# Redesigning an antibody Fv against a Spo0E-like protein

The target is the Spo0E-like sporulation regulatory protein from Sporomusa.

Target sequence: MCGMNWYREEMERAEEDLNRLNELLVMLEERYKLSPDADPSILAGLSSDIIAVYKEIRWRKDMLLTPKSPQDK

Starting Fv, numbered sequentially along each chain: VH: QVQLQESGPGLVKPSETLSLTCSISGVLGLIYEVSWIRQSPGKGLEWIGYIDRLGDSSYNPSLKSRLTISVDTSKNQFSLKITSVTAADTAVYYCASRTFVGLDALAYWGQGTPVTVSS VL: EIVLTQSPATLSVSPGGRASLSCRASQSVLSSLSWYQQKPGQAPRLVIYGASKRATDISPRFSGSRSGTDFNLTISRMQSGDFAVYFCQQSLVYPFTFGQGTKLEIK

The two are predicted to dock like this:
Amino acid sequence: MCGMNWYREEMERAEEDLNRLNELLVMLEERYKLSPDADPSILAGLSSDIIAVYKEIRWRKDMLLTPKSPQDK
Amino acid sequence: QVQLQESGPGLVKPSETLSLTCSISGVLGLIYEVSWIRQSPGKGLEWIGYIDRLGDSSYNPSLKSRLTISVDTSKNQFSLKITSVTAADTAVYYCASRTFVGLDALAYWGQGTPVTVSS
Amino acid sequence: EIVLTQSPATLSVSPGGRASLSCRASQSVLSSLSWYQQKPGQAPRLVIYGASKRATDISPRFSGSRSGTDFNLTISRMQSGDFAVYFCQQSLVYPFTFGQGTKLEIK
């Protein structure tokens, strides 16, 4: 009933968010690839954005349905 | 444009250390993580672990106590070490990267390097 | 860890035919499932990611689908280059795991 519907909606939302972040990551990577001669500050900004989105996706995957994954130093 | 290539000794004696290197060429600014995978007739494809350029890593628990994965960003090289090897570590070893497909899959693979553990 | 069970172990298909390969996950992996093709002496090649998205340069004859924890790879109009071993892989929960493979062979 209410609890089952809430759980399904949370999972669908989480998956949709991951899909959008993956699309953003790929788009930023393609932009970086197409800009080899760009201003170094622009390339640094793209690299920073790529890293931030990568970390967000990894964090969200770690937080989903299972306990936090083992992390080796 | 991304190319990965594994290298290292093909023969390792039992109890010694297996040591492999993955060299990357192409659009180097886009390779943020490398995964290591091995394949054997007995165990099929086995994920060993990954490391990224930010220092985050994850290891398969079955290998964790014997395993070191590292990166040398100045050389664009990723390394794999497995200590105290046995015949069970005989496999073809691959390095792979997910770039351009998000974090869901491995789009680029090296050719693989066979490693035999034998006296 | 998540076990991926592929079926059948071997599938015989005539050229021009249609193949359907199954991968079942022991728990939810959402859509974090990919399919790889491997030919003798070669590394695996990514064909499907995100359960249903085709990788670069993969023919639309390849199609992936998900129903809960059940995933399918369908190959229509089989060509000689499609006969290989196919593996599924989940990439949601560490350790990432592969299925044991389905060998797709000429009938």

None of these binders has been made or tested, so every structure and outcome is a prediction.

## Round 1: VH S58T, VL L30F and VL S31A

Here's my read on VH S58T with VL L30F and S31A: a predicted loss in affinity. In the starting design, VL S31 hydrogen-bonds to target E15 through both backbone and side chain, VL L30 rests on target M11, and VH S58 has no lasting contact.

The variant cannot be placed reliably on the target. Alanine lacks the hydroxyl that bonds to target E15, a plausible cost, but the three effects cannot be separated. The starting Fv remains the working design.

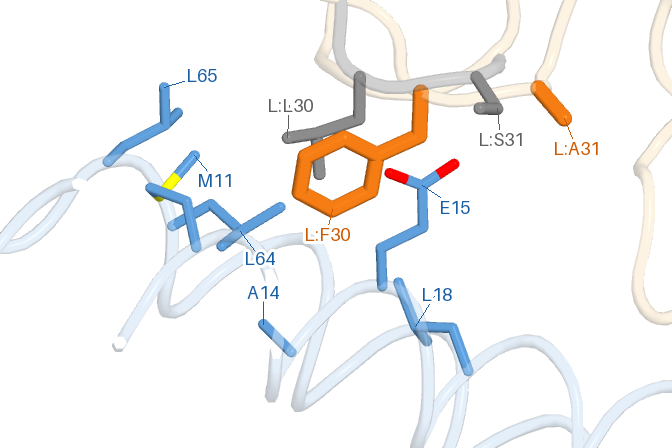
VL L30F and S31A near target M11, E15 and L18, with old side chains gray, new ones orange and target residues blue. Each close-up shows one of several predicted models, with close polar atoms joined by dashes; only those that persist from model to model count as bonds in the text.

## Round 2: VH Y32R, VH S57R and VL K53R

Should VH Y32R, VH S57R and VL K53R be made, recognition is expected to deteriorate sharply. VH Y32 lies against target I50 and I51, while the other two positions hardly engage. No dependable binding arrangement emerges for the variant, possibly because a charged arginine is a poor partner for two isoleucines.

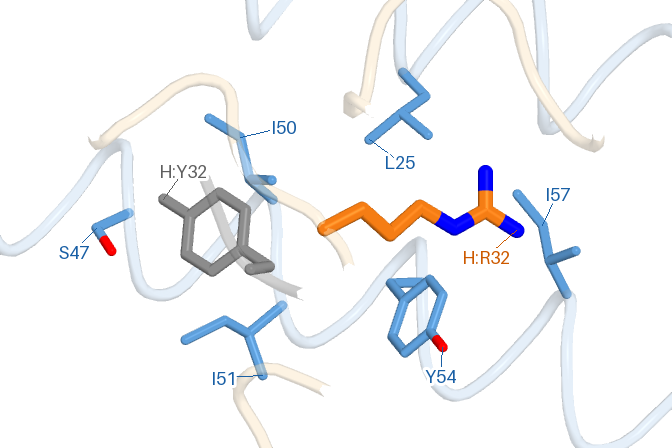
VH Y32R beside target I50, I51 and Y54.

## Round 3: VH G29S and VL S32Y

VH G29S with VL S32Y goes down as a predicted improvement on the working design. In CDR-L1, VL S32 only grazes target K61. Tyrosine reaches further, packing against target L18 and K61 and hydrogen-bonding to N22, and its ring and hydroxyl seem well matched to this partly oily, partly polar patch.

VH S29 makes no stable contact here, so the contacts point toward the tyrosine, although neither substitution is tried alone. Both carry forward.

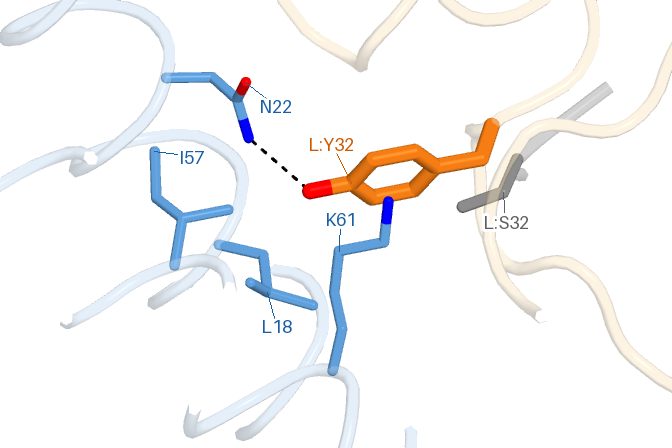
VL S32Y among target L18, N22 and K61.

## Round 4: VH G102N and VL S31Y

With VH G102N and VL S31Y, predicted binding weakens. VL S31 hydrogen-bonds to target E15, whereas tyrosine merely brushes E15 and N19, suggesting that the hydroxyl needs a short side chain. In CDR-H3, VH N102 gains little, and neighbors VH F100 and L103 lose packing against target E29, K33 and N22. Neither substitution is kept.

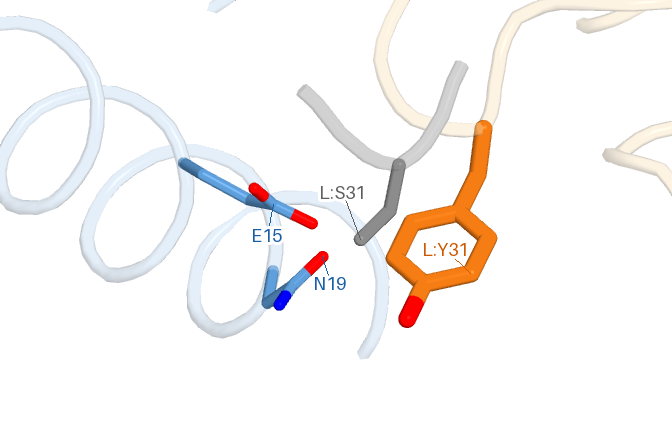
VL S31Y next to target E15 and N19.

## Round 5: VL L30F

The VL L30F variant shows a computed gain in affinity. Leucine at this CDR-L1 position contacts target M11 and E15; phenylalanine keeps both and adds A14, L18 and L64. The broad ring probably covers more of this largely hydrophobic surface.

VL F30 joins the working design. Its success alone suggests that the trouble in round 1 lies with its companions, though the background has since changed.

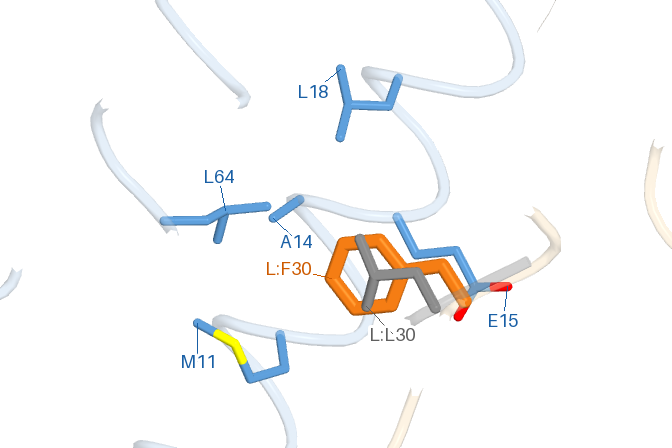
VL L30F with target M11, A14, E15, L18 and L64.

## Round 6: VH I31F

My read on VH I31F: probably no real difference in predicted affinity. Both side chains sit against target I51 and Y54, so the larger ring finds no new partner. VH E33 picks up contact with target Y54 without evident benefit, and VH I31 stays.

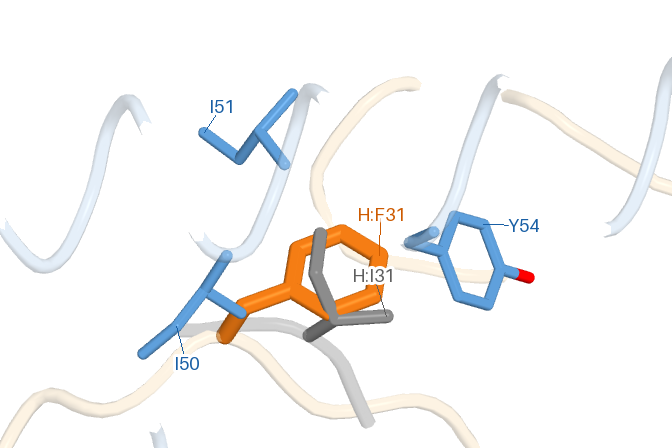
VH I31F beside target I50, I51 and Y54.

## Round 7: VH G102L and VL S91K

Should VH G102L and VL S91K go in, modelled recognition falls steeply. VH G102 skims target N22 and V26, and the backbone of VL S91 hydrogen-bonds to target K61. Leucine may crowd the loop, and lysine may repel target K61, but without a trustworthy structure of the variant these remain guesses.

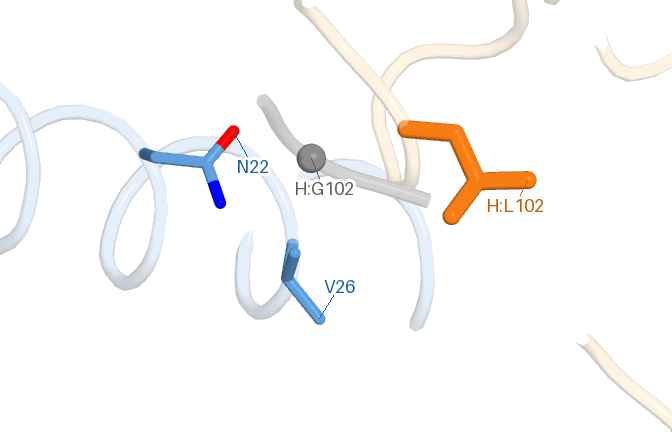
VH G102L near target N22 and V26.

## Round 8: VH G102V and VL Y32S

VH G102V with VL Y32S registers as a large predicted regression from the working design. Serine removes the ring and long reach that engage target L18, N22 and K61, while valine puts a branched side chain where glycine allows a close approach. Either could matter, and the model settles on no convincing complex.

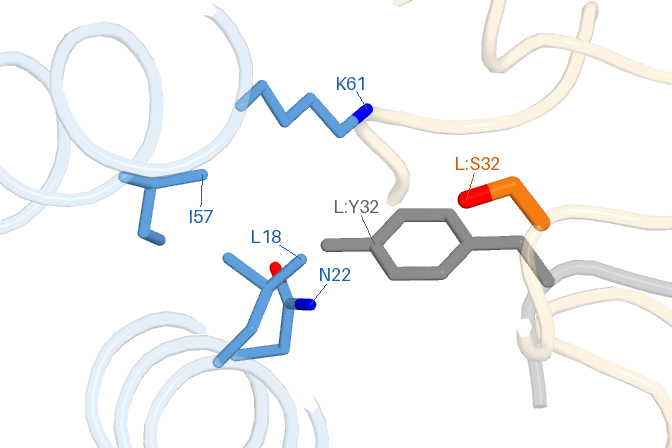
VL Y32S facing target L18, N22 and K61.

## Round 9: VH F100H and VL F30K

With VH F100H and VL F30K, binding is predicted to weaken greatly. VH F100 leans on target E29 and K33, with a backbone hydrogen bond to E29; histidine holds none of this. VL K30 forms a salt bridge with target E15 but gives up M11, A14, L18 and L64.

Meanwhile, VL R66 loses its own bridge to target E15, and VL Y32 lets go of target L18 and N22. The new charge pair appears a poor trade for so much packing.

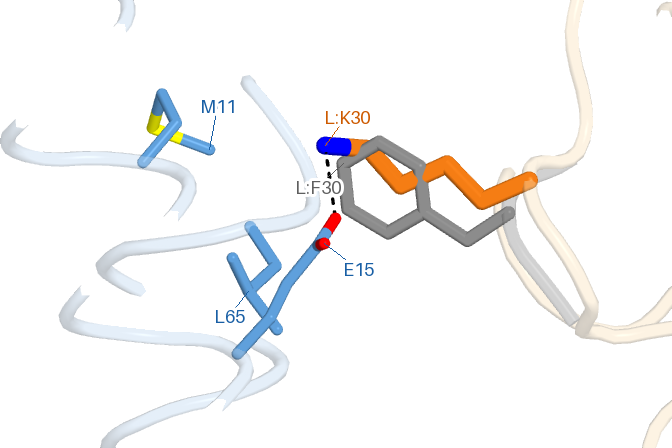
VL F30K near target M11, E15 and L65, with the old binder overlaid on the new pose.

## Round 10: VH L28P and VL Y32S

The variant carrying VH L28P and VL Y32S shows a large computed loss in affinity. Proline abandons the contact between VH L28 and target K33. Serine leaves only a faint touch on target K61, where tyrosine also holds L18 and N22. The binder shifts on the target, perhaps because both chains lose a foothold at once.

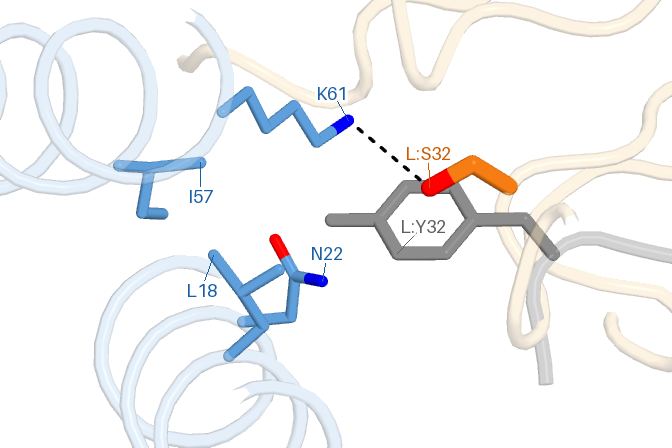
VL Y32S with target L18, N22, I57 and K61.

## Round 11: VH L28I, VH L30P and VL Y94F

Here's my read on VH L28I, VH L30P and VL Y94F: a predicted gain in affinity. In CDR-H1, VH I28 keeps target K33 and adds target Y32. VH P30 extends leucine's contact with target Y32 to S47 and I50, and its rigid ring may also steady the loop.

VL F94, like the tyrosine before it, stays peripheral. The extra packing seems to outweigh hydrogen bonds lost from VH E33 to target Y54 and from VH F100 to target E29. All three substitutions carry forward, with individual credit unresolved.

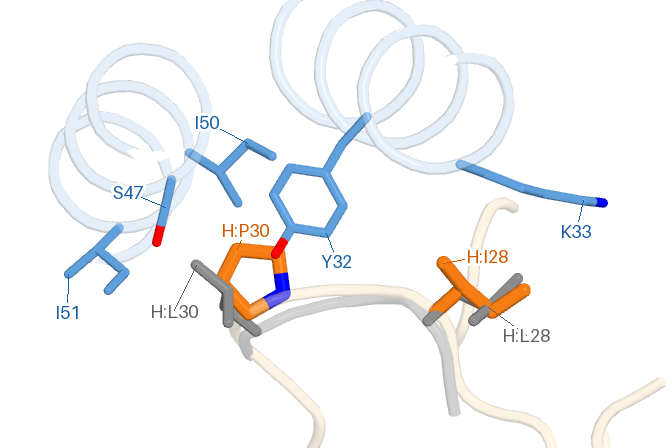
VH L30P and L28I against target Y32, K33, S47 and I50.

## Round 12: VH P30W and VL S91W

Should VH P30W and VL S91W be made, recognition is expected to deteriorate badly. VH W30 keeps target Y32 but loses S47 and I50, while VL W91 retains the backbone bond to target K61. The binder moves, and VH I28 and I31 lose packing too. One or both tryptophans may be too bulky for the existing fit.

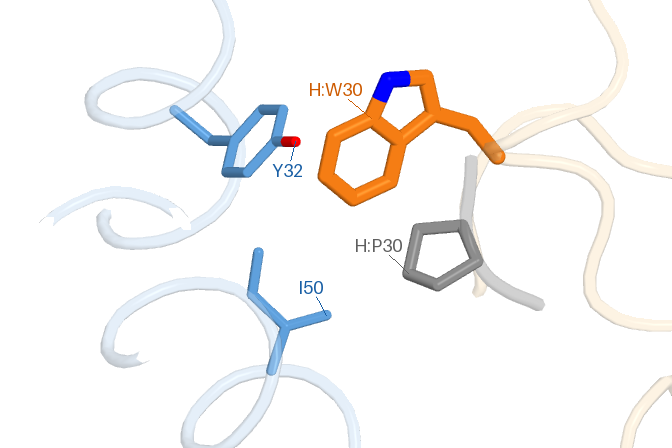
VH P30W near target Y32 and I50, with the old binder overlaid on the new pose.

## Round 13: VL L92I

VL L92I comes in with essentially no predicted change from the working design. This CDR-L3 leucine contacts target K61 and L64, and isoleucine keeps only K61. The missing contact seems dispensable, perhaps because VL F30 also reaches target L64. Leucine stays.

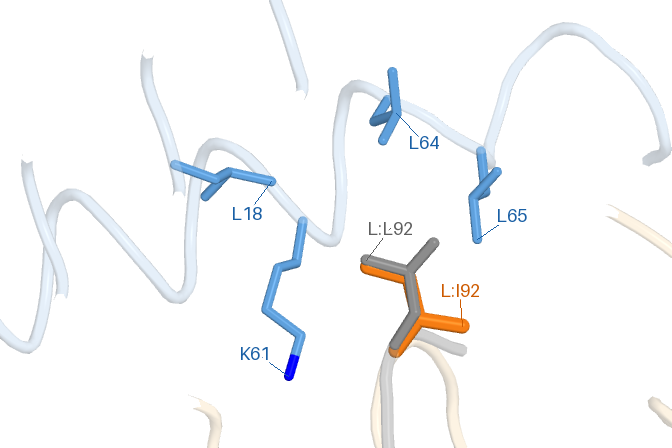
VL L92I beside target K61, L64 and L65.

## Round 14: VH P30L, VL F30L and VL F96Y

With VH P30L, VL F30L and VL F96Y, modelled binding weakens. VH L30 trades target S47 and I50 for E29, and VL L30 retains only E15 from the target patch under the phenylalanine. VL Y96 adds hydrogen bonds to target R58 and K61, although VH Y50 loses its bond to R58. The new polar contacts apparently cannot repay the lost packing.

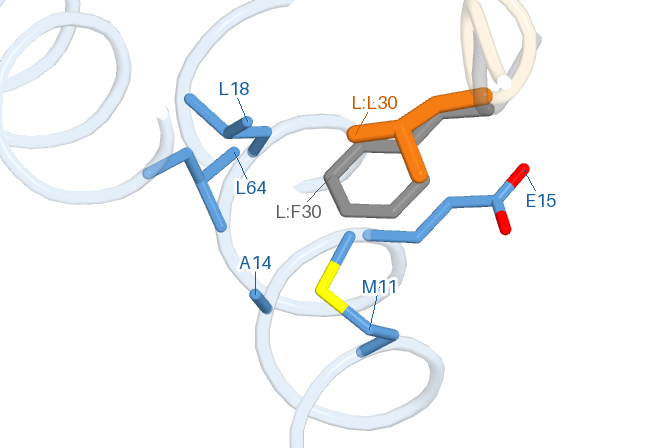
VL F30L among target M11, A14, E15, L18 and L64.

## Round 15: VH I28Y, VH V101K and VL Y32T

The variant with VH I28Y, VH V101K and VL Y32T shows a computed loss in affinity. VH Y28 holds target K33 but loses target Y32, and VH K101, like the valine it replaces, only skirts the surface. VL T32 has no persistent contact, probably being too short to reach target L18, N22 and K61 as tyrosine does.

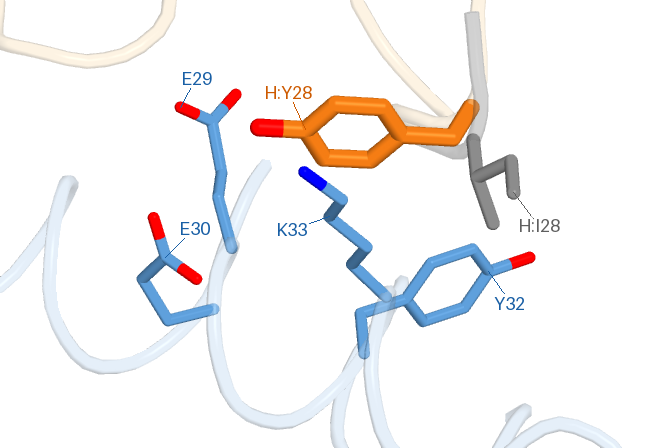
VH I28Y near target Y32 and K33.

## Round 16: VH I28T, VH E33D and VH L54F

My read on VH I28T, E33D and L54F: predicted affinity stays about the same. VH T28 keeps target K33 but drops target Y32, and VH D33 remains marginal. VH F54 turns leucine's light touch on target I51 and K55 into real packing. Gains and losses may cancel, and none of the three is adopted.

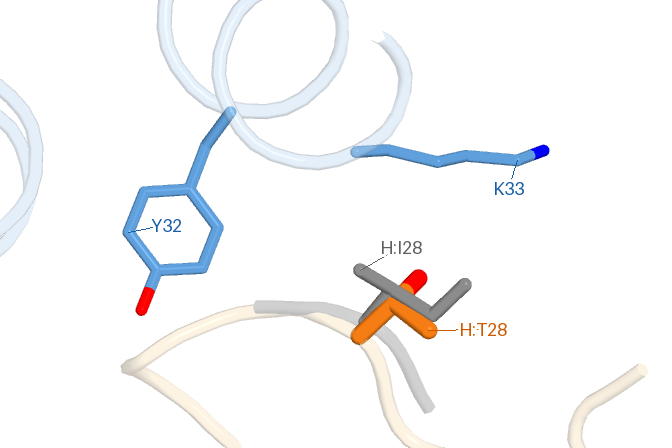
VH I28T beside target Y32 and K33.

## Round 17: VL F30M

Should VL F30M be made, recognition is expected to continue much as before. Methionine keeps target A14, E15 and L64 while losing M11 and L18, and VH F100 regains its backbone bond to target E29. A long, flexible hydrophobe can apparently stand in for the ring. Phenylalanine stays.

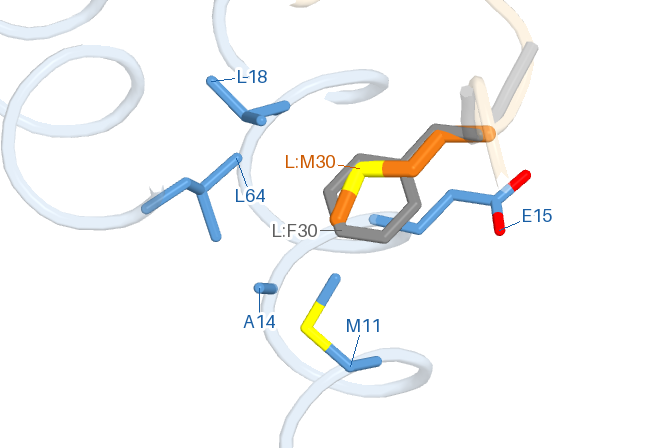
VL F30M with target M11, A14, E15, L18 and L64.

## The final design

The best design is the one from round 11, combining VH L28I, G29S and L30P with VL L30F, S32Y and Y94F. It is predicted to bind far better than the starting Fv, and its interface is modelled with confidence.

Final sequence: VH: QVQLQESGPGLVKPSETLSLTCSISGVISPIYEVSWIRQSPGKGLEWIGYIDRLGDSSYNPSLKSRLTISVDTSKNQFSLKITSVTAADTAVYYCASRTFVGLDALAYWGQGTPVTVSS VL: EIVLTQSPATLSVSPGGRASLSCRASQSVFSYLSWYQQKPGQAPRLVIYGASKRATDISPRFSGSRSGTDFNLTISRMQSGDFAVYFCQQSLVFPFTFGQGTKLEIK

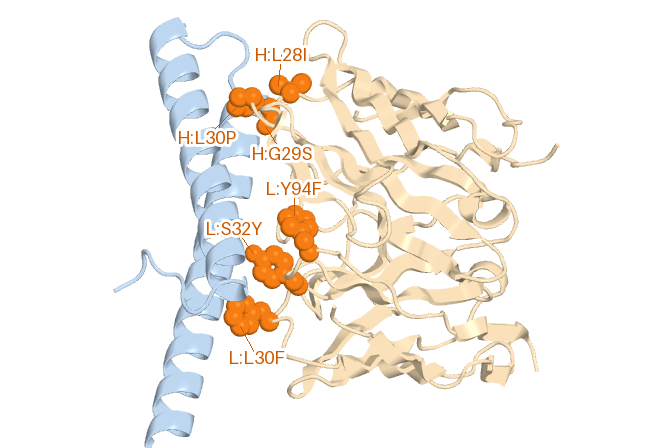
The final complex, with the target pale blue, the binder pale orange and side chains that differ from the start as orange spheres.

## What this target wants from a binder

In CDR-L1, the predictions favor a large hydrophobe at VL 30, phenylalanine or methionine, over target A14, E15 and L64. This is the firmest lesson, because it rests on single substitutions. Combined changes also support serine at VL 31 for target E15, and tyrosine at VL 32 for target L18, N22 and K61.

In CDR-H1, they favor compact nonpolar residues, VH I28 and P30, around target Y32, K33 and I50. CDR-H3 supplies aromatic VH F100 against target E29 and K33. Polar contacts complete the interface: VH R98 pairs with target E29, VH D104 with target R58 and K61, and VL R66 with target E15, while VH Y50 and D52 hydrogen-bond to target Y54.

The predictions disfavor designs that shrink VL Y32, replace VL S31 or VH G102, add bulk at VL 91 or VH 30, or put a positive charge at VL 30 or VH 32. Those warnings all come from grouped substitutions, so blame is uncertain. Overall, the favored designs extend nonpolar packing along the target's helices while keeping its charged residues paired.